Engineer: The target is the carrier domain-containing protein from Actinomycetes, possibly one domain of it.

Target, numbered from 1 along the chain: MDGAKVLSETTPDATAGRDITREVIRSVAAMTRRRPEDITGATRFHQDLDFDSTNVLELLMRLEADLDIEFDPDTFGTSAFETVDSLAAHVRTVFGA

Starting design, a nanobody numbered the same way: EVQLVESGGGLVQPGGSLRLSCTTSTSLSKFFLTGWYRQAPGKQRELVASILAESYADYADSMKGRFTISRDNARNTVFLEMNNLTTEDTAVYYCNAMTIGRKRGRRDYWGQGTQVTVSS

Co-folded model of the target and the binder:
Amino acid sequence: MDGAKVLSETTPDATAGRDITREVIRSVAAMTRRRPEDITGATRFHQDLDFDSTNVLELLMRLEADLDIEFDPDTFGTSAFETVDSLAAHVRTVFGA
Amino acid sequence: EVQLVESGGGLVQPGGSLRLSCTTSTSLSKFFLTGWYRQAPGKQRELVASILAESYADYADSMKGRFTISRDNARNTVFLEMNNLTTEDTAVYYCNAMTIGRKRGRRDYWGQGTQVTVSS
Repeated sequence: MDGAKVLSETTPDATAGRDITREVIRSVAAMTRRRPEDITGATRFHQDLDFDSTNVLELLMRLEADLDIEFDPDTFGTSAFETVDSLAAHVRTVFGA
Repeated sequence: EVQLVESGGGLVQPGGSLRLSCTTSTSLSKFFLTGWYRQAPGKQRELVASILAESYADYADSMKGRFTISRDNARNTVFLEMNNLTTEDTAVYYCNAMTIGRKRGRRDYWGQGTQVTVSS
């Protein structure tokens, strides 16, 4: 039985096709001092995390810095701030992945 | 230069309602966060309500259920609907708008304020 290591599968190059959901989760975890595994794509910013608008703004600022992008408020849809997944979907459109 | 102009303030009786407006001289859609603050005599300025983009709103606890923030980017206007007013709501109300950007940084813009007076 070939003992191929799984470690090589955990570090894909994410420059163009970056795992945006993971980046959002990492930032939320840091902001809330939660473990990343306690946050999922379905996590809701208002109902689950009790984020106010200032918290969401801070999250956007973290993502701009971490992903080297600049958000345009004109491009946000009304549902972009419902869940981790909805924000990640929007970020993918900005990031060009 | 970005200018914010508040209107809709005035004198109202307890239990009454007012609608404040804040009109921006540039496109409102350029601002991530817009909101309303107030300052009563002898008190610190406090948050009343804020809204991110057009949909993510939050309120100070004492305003929940009585006040509603909304924004209309097409009209370059942020609104505050105030209901069931009491004398404790007497204050100067200020509109605030904020941009962000990696290179631009965060910039705050403030209106000159509009007086709301709740009195018999």

Every structure and every verdict on binding here is computed from a model, not measured. The first candidate carries Asp58Leu, in the binder's second binding loop, CDR2. How does it fare?

Analyst: It is computed to be unfavorable, so the starting design remains the best design so far. The binder's Asp58 sits close to the target's Asp52, a like charge, but it also hydrogen-bonds to the target's Ser53, both side chain and backbone. Leu58 keeps only a contact with Asp52. The likely reason is that a nonpolar side chain cannot replace those hydrogen bonds; relief from the like charge does not appear to make up for them.

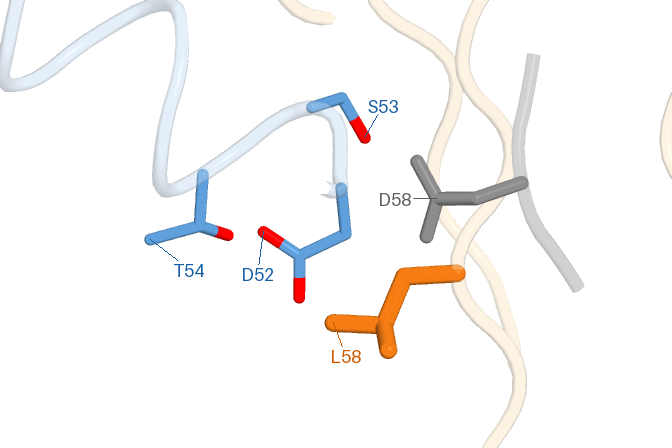
Binder edit Asp58Leu, with the old side chain in gray, the new one in orange and target residues Asp52, Ser53 and Thr54 in blue. The close-ups each come from a single predicted structure, whose polar contacts are dashed; a bond that most other predictions lack is treated as absent in the text.

Engineer: Next is Ser50Gln, also in CDR2. What does the longer polar side chain do?

Analyst: This edit is expected to help, and it is carried forward. The original Ser50 hydrogen-bonds to the target's Ser53, on a helix. Gln50 rests against Ser53 and hydrogen-bonds to its neighbor Thr54. A plausible reading is that the longer side chain reaches further along this polar patch while staying uncharged.

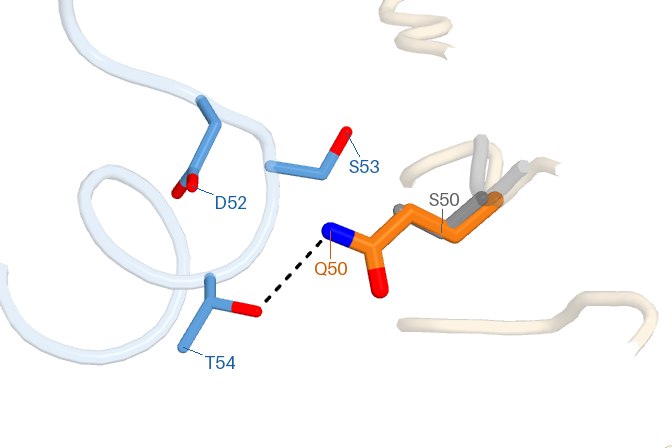
Binder edit Ser50Gln beside target residues Asp52, Ser53 and Thr54.

Engineer: With Gln50 in place, what about Gln50Thr at the same position?

Analyst: That is computed to be unfavorable, and Gln50 stays. Thr50 hydrogen-bonds to the target's Ser53, but the hydrogen bond to Thr54 is gone. Threonine is polar too, so polarity alone does not seem to be enough; its shorter side chain probably gives up the extra reach.

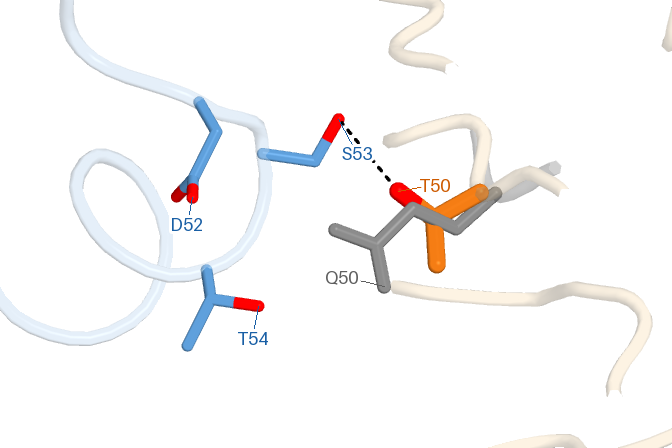
Binder edit Gln50Thr beside target residues Asp52, Ser53 and Thr54.

Engineer: The next candidate has Ser55Arg, further along CDR2. Does a large, positive side chain suit this spot?

Analyst: It is expected to hurt, so Ser55 is kept. Ser55 lies against the target's Thr78, in a loop, and Arg55 still does. Elsewhere the binder's Leu52 loses the target's Leu57, while its Arg106 picks up Met61. One inference is that the added charge finds no opposite partner here, since Thr78 is neutral.

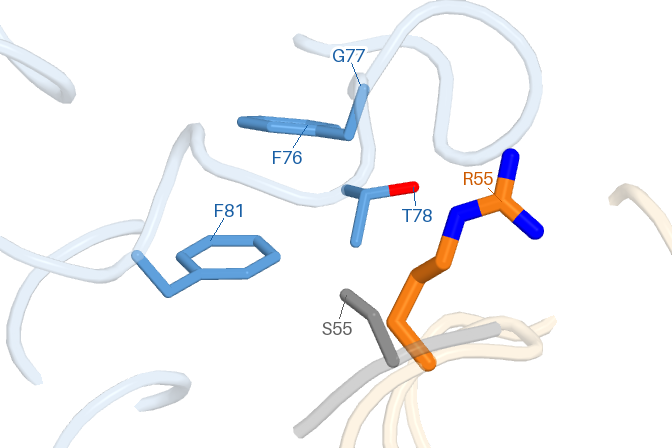
Binder edit Ser55Arg beside target residues Phe76, Gly77, Thr78 and Phe81.

Engineer: Then Ala57Pro, between two CDR2 residues that both touch the target. Which way does it go?

Analyst: It is computed to be favorable, and Pro57 joins Gln50 in the best design so far. The contacts at the position itself don't explain why: Ala57 only grazes the target's Ser53, and Pro57 has no steady contact at all. Nearby, the binder's Gln50 now hydrogen-bonds to Ser53, and its Met98 meets the target's Leu57. Proline does restrict a backbone, so a steadier loop is possible, but that remains a guess.

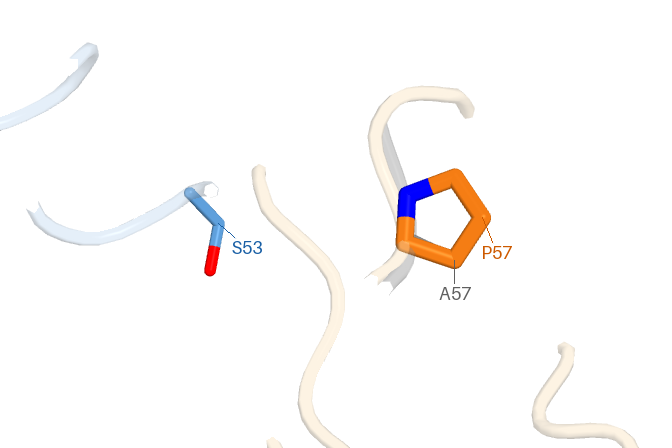
Binder edit Ala57Pro beside target residue Ser53.

Engineer: Back to position 55, now with Ser55Thr, a modest increase in size. What happens?

Analyst: The edit is expected to hurt, and serine stays. Where Ser55 rests against the target's Thr78, Thr55 makes only marginal contact with it. The binder's Ile100 gains the target's Leu60, which evidently does not compensate. The extra bulk may fit poorly, though the contacts cannot prove it.

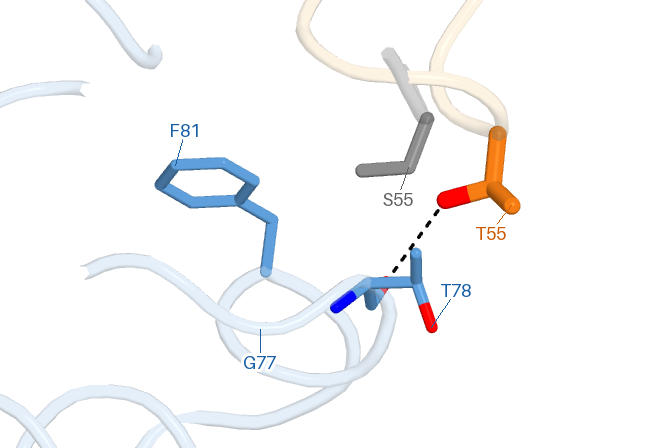
Binder edit Ser55Thr beside target residues Gly77, Thr78 and Phe81.

Engineer: Position 56 holds a tyrosine in CDR2. How does Tyr56His do?

Analyst: Computed to be unfavorable; Tyr56 remains. That tyrosine touches seven target residues: Phe45, His46, Phe51, Asp52, Ser53, Val56 and Phe81. Its side chain also hydrogen-bonds to the backbone of His46 and Phe51. With His56, all that is left is a hydrogen bond from the binder's own backbone to Ser53. The smaller, more polar ring probably cannot cover so broad and largely greasy a surface.

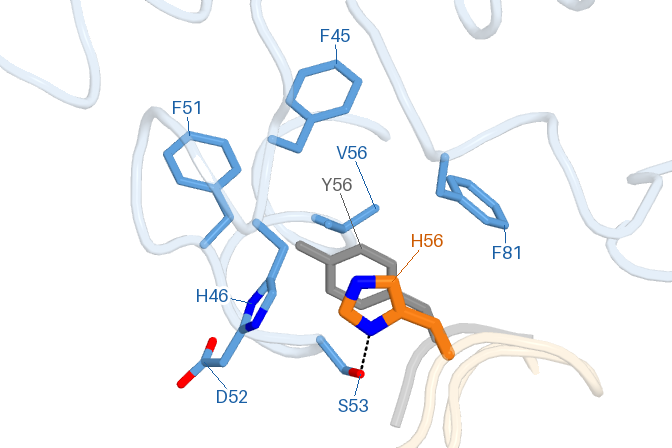
Binder edit Tyr56His among target residues Phe45, His46, Phe51, Asp52, Ser53, Val56 and Phe81.

Engineer: And Tyr56Phe, which keeps the ring but removes the hydroxyl?

Analyst: It too is expected to hurt, so the tyrosine stays. Phe56 keeps most of the packing, against His46, Phe51, Asp52, Ser53, Val56 and Phe81 of the target, but loses Phe45 and both side-chain hydrogen bonds to the target's backbone. Since the ring is still there, the missing hydroxyl is the likely cost.

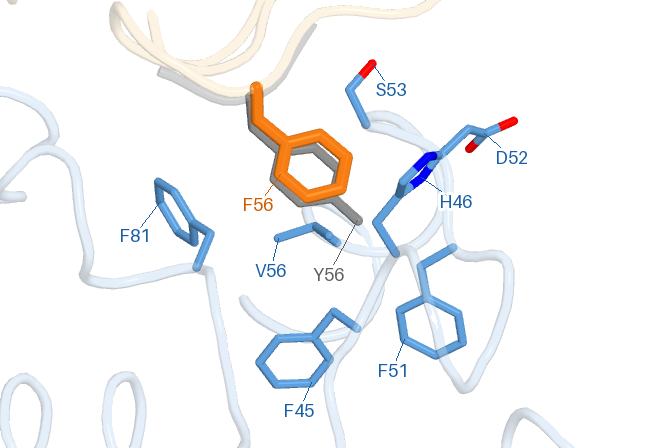
Binder edit Tyr56Phe among target residues Phe45, His46, Phe51, Asp52, Ser53, Val56 and Phe81.

Engineer: Now Leu52Ala, also in CDR2. How much does trimming that side chain matter?

Analyst: A great deal: it is computed to be strongly unfavorable, and Leu52 is retained. Leu52 nestles against the target's Val56, Leu57 and Phe81, all nonpolar. Ala52 merely grazes Ser53. The binder's Leu33 and Met98 also lose their contacts with Leu57. Alanine is probably too small to fill this greasy site.

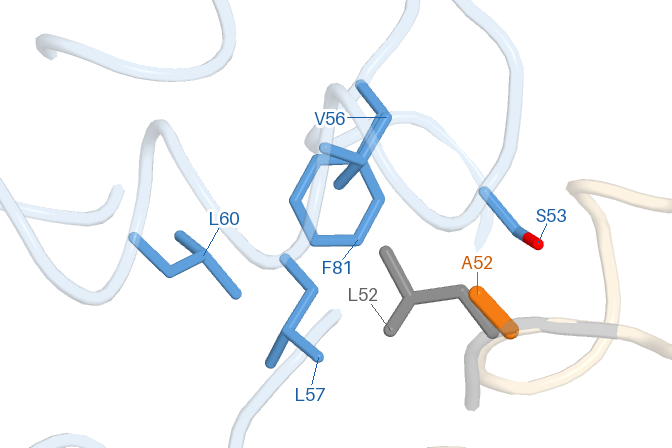
Binder edit Leu52Ala beside target residues Ser53, Val56, Leu57, Leu60 and Phe81.

Engineer: Would a middle-sized side chain do, as in Leu52Val?

Analyst: It is expected to hurt, though less severely than alanine does, so leucine is kept. Val52 still rests against the target's Val56 and Phe81 and adds Ser53, but it loses Leu57. New contacts elsewhere, including a hydrogen bond from the binder's Asn73 to the target's Asp74, do not rescue the prediction. Again, size looks like the issue.

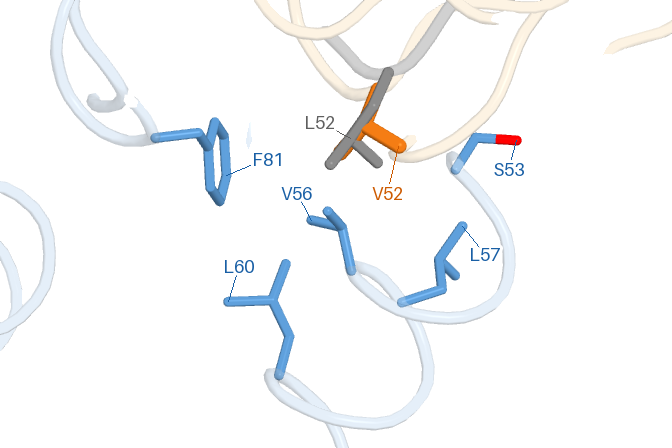
Binder edit Leu52Val beside target residues Ser53, Val56, Leu57, Leu60 and Phe81.

Engineer: Moving to the third binding loop, CDR3, what does Arg102Phe do?

Analyst: It is computed to be unfavorable; the arginine stays. Arg102 forms a salt bridge with the target's Asp68, lies against Glu64 and Asp68, and hydrogen-bonds to Glu64 through its own backbone. Phe102 rests against Glu64 and Ala65 instead. A plausible cost is a nonpolar ring placed beside the charged Glu64.

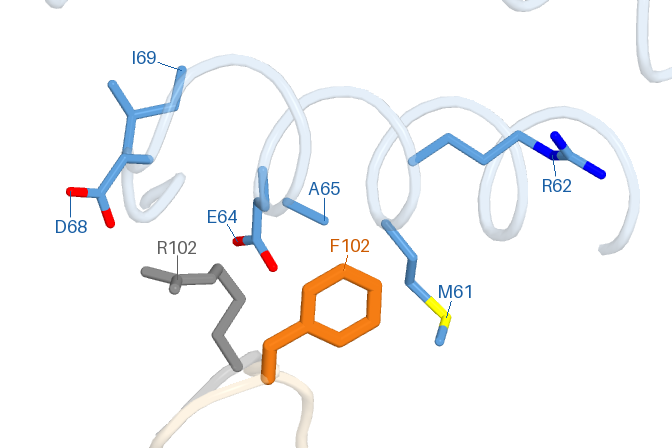
Binder edit Arg102Phe beside target residues Met61, Arg62, Glu64, Ala65, Asp68 and Ile69.

Engineer: What if the side chain is removed altogether, with Arg102Gly?

Analyst: The prediction shows no clear change, so Arg102 is not replaced. Gly102 loses the salt bridge as well and only skims the target's Met61, yet the candidate holds level. Losing the salt bridge is therefore not enough to account for the phenylalanine result. The binder's Ile100 gains Leu60 and Glu64 and its Phe32 gains Asp72, which may offset the loss.

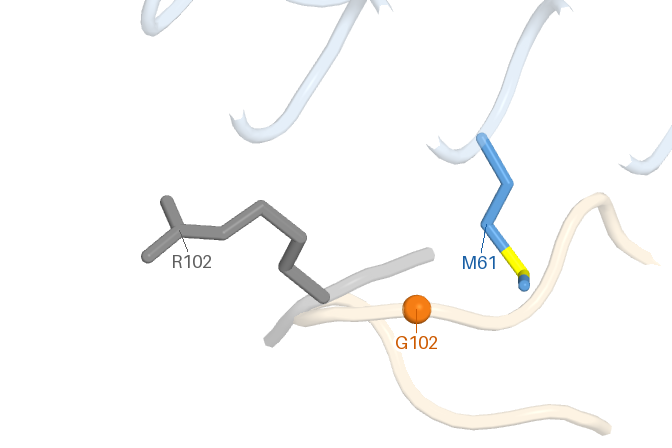
Binder edit Arg102Gly beside target residue Met61, with the old binder laid onto the new pose.

Engineer: Position 55 again, this time Ser55Ala. Does the serine's hydroxyl matter?

Analyst: The edit is expected to hurt, and Ser55 stays. Ala55 lies against the target's Thr78 just as the serine does, so the listed contacts do not explain the drop. Alanine lacks the hydroxyl, which hints that some polarity is useful here, but no lost hydrogen bond confirms it.

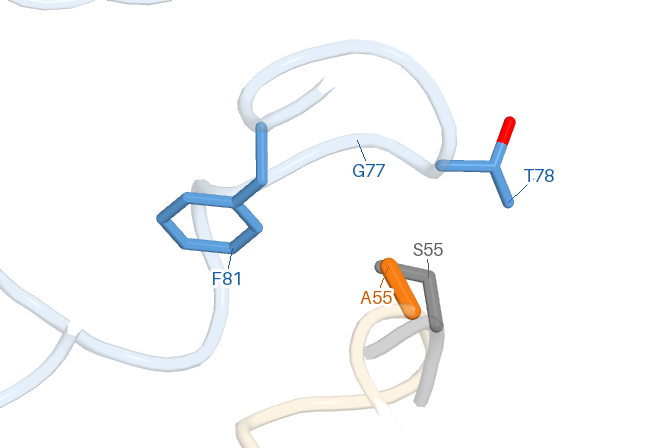
Binder edit Ser55Ala beside target residues Gly77, Thr78 and Phe81.

Engineer: And Tyr56Met, a flexible nonpolar side chain in place of the tyrosine?

Analyst: Computed to be unfavorable, so Tyr56 holds its place. Met56 still touches the target's Asp52, Ser53, Val56 and Phe81, but Phe45, His46 and Phe51 drop away, along with both hydrogen bonds to the target's backbone. Methionine has neither the aromatic ring nor the hydroxyl, and the binder's Ile100 reaching Glu64 does not make up the difference.

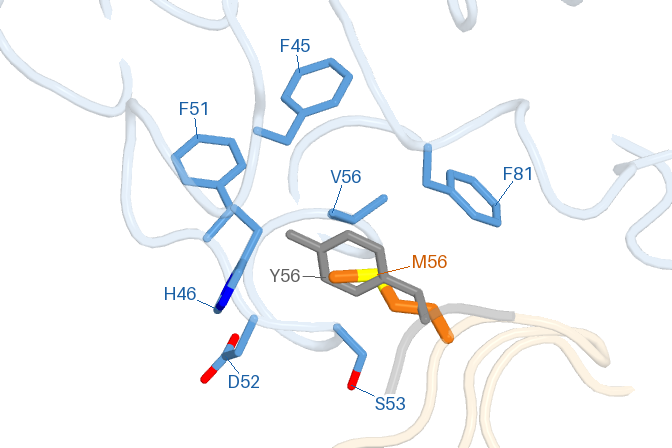
Binder edit Tyr56Met among target residues Phe45, His46, Phe51, Asp52, Ser53, Val56 and Phe81.

Engineer: At position 52, how does Leu52Pro fare?

Analyst: It is expected to hurt badly, and the leucine remains. The model does not settle on a dependable placement for this candidate, so there are no new contacts to interpret. What is at stake is Leu52's hold on the target's Val56, Leu57 and Phe81. Proline's rigid ring may disturb the loop, but that is only an inference.

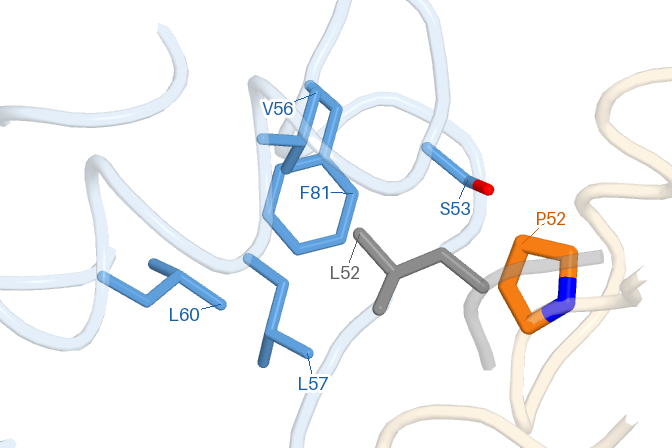
Binder edit Leu52Pro beside target residues Ser53, Val56, Leu57, Leu60 and Phe81.

Engineer: Ser55Asp puts a negative charge where the arginine put a positive one. Any better?

Analyst: No, it is computed to be unfavorable, and serine is kept. Asp55 still rests against the target's Thr78, so the contacts are silent about the cause. With either sign of charge predicted to do worse, a charged side chain probably does not suit this neutral spot.

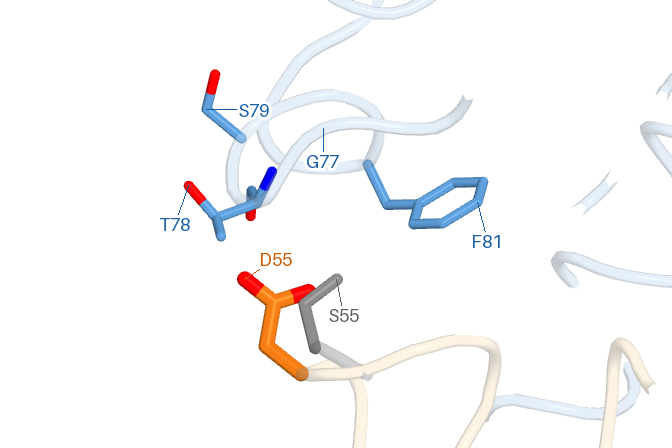
Binder edit Ser55Asp beside target residues Gly77, Thr78, Ser79 and Phe81.

Engineer: Next, Ala53Val in CDR2. What does a little more nonpolar bulk do?

Analyst: It is computed to be favorable, and Val53 is carried forward with Gln50 and Pro57. Ala53 has only marginal contact with the target's Pro73 and Phe81. Val53 sits firmly against Pro73 and Phe76. The larger nonpolar side chain probably covers more of this greasy patch.

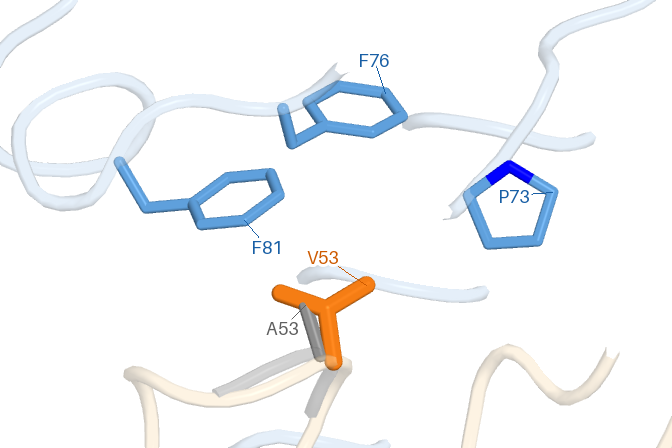
Binder edit Ala53Val beside target residues Pro73, Phe76 and Phe81.

Engineer: In CDR3, what about Arg106Lys, which keeps the positive charge?

Analyst: It is expected to make little difference, so Arg106 stays. The arginine has no steady contact with the target, whereas Lys106 lies against Met61. That gain brings no clear predicted benefit, perhaps because a charged side chain gets little from a nonpolar neighbor.

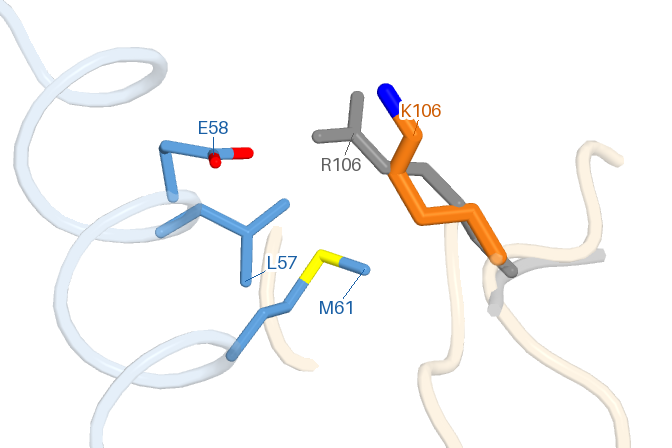
Binder edit Arg106Lys beside target residues Leu57, Glu58 and Met61.

Engineer: One more at position 56: Tyr56Lys. What does it do?

Analyst: It is computed to be unfavorable, and the tyrosine stays. Lys56 only brushes the target's Ser53, losing the rest of the tyrosine's packing and both hydrogen bonds to the backbone of His46 and Phe51. The binder's Leu52 also loses Leu57, and its Val53 loses Phe76. A charged, non-aromatic chain is probably a poor match for this mostly greasy surface.

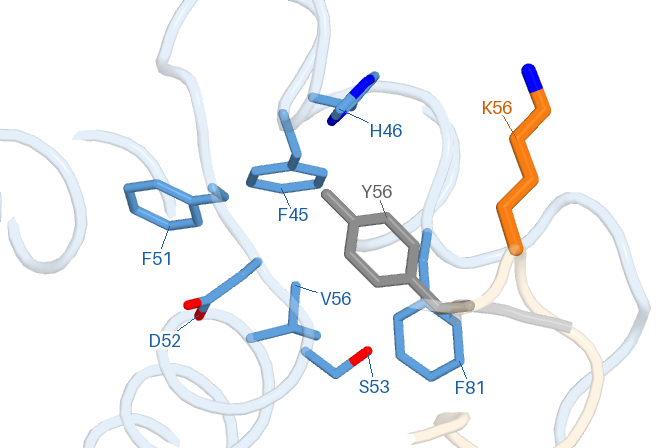
Binder edit Tyr56Lys among target residues Phe45, His46, Phe51, Asp52, Ser53, Val56 and Phe81.

Engineer: So where does that leave the design?

Analyst: The overall best carries Ser50Gln/Ala53Val/Ala57Pro and is predicted to be far better than the start.

Final design: EVQLVESGGGLVQPGGSLRLSCTTSTSLSKFFLTGWYRQAPGKQRELVAQILVESYPDYADSMKGRFTISRDNARNTVFLEMNNLTTEDTAVYYCNAMTIGRKRGRRDYWGQGTQVTVSS

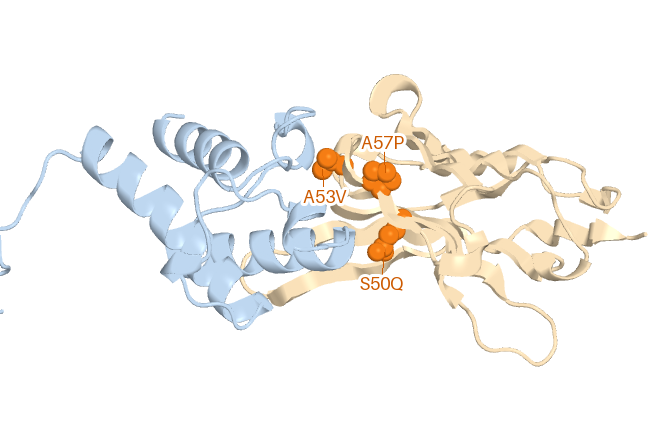
The whole final complex, with the target in pale blue, the binder in pale orange and the side chains that differ from the start as orange spheres.

Engineer: What does this target want from a binder?

Analyst: The predictions favor a CDR2 that matches greasy and polar patches in turn. Position 52 wants leucine, filling the site formed by the target's Val56, Leu57 and Phe81; valine, alanine and proline all do worse. Position 56 wants tyrosine, for both its ring and its hydroxyl: phenylalanine keeps the ring and still falls short, as do histidine, methionine and lysine.

Near the target's Ser53 and Thr54, position 50 favors a long, uncharged polar side chain, with glutamine ahead of serine and threonine. Position 58 favors aspartate over leucine, the only alternative tried, despite the nearby Asp52. Position 53 favors valine over alanine, against Pro73 and Phe76. Position 55 favors serine; charge, added bulk and loss of the hydroxyl are all predicted to hurt, though the contacts explain little of this. Proline at 57 is favored for reasons that remain unclear.

In CDR3, position 102 tolerates glycine but not phenylalanine, so its salt bridge looks dispensable, and swapping arginine for lysine at 106 changes little. Above all, avoid shrinking Leu52 or stripping Tyr56 of its ring or hydroxyl.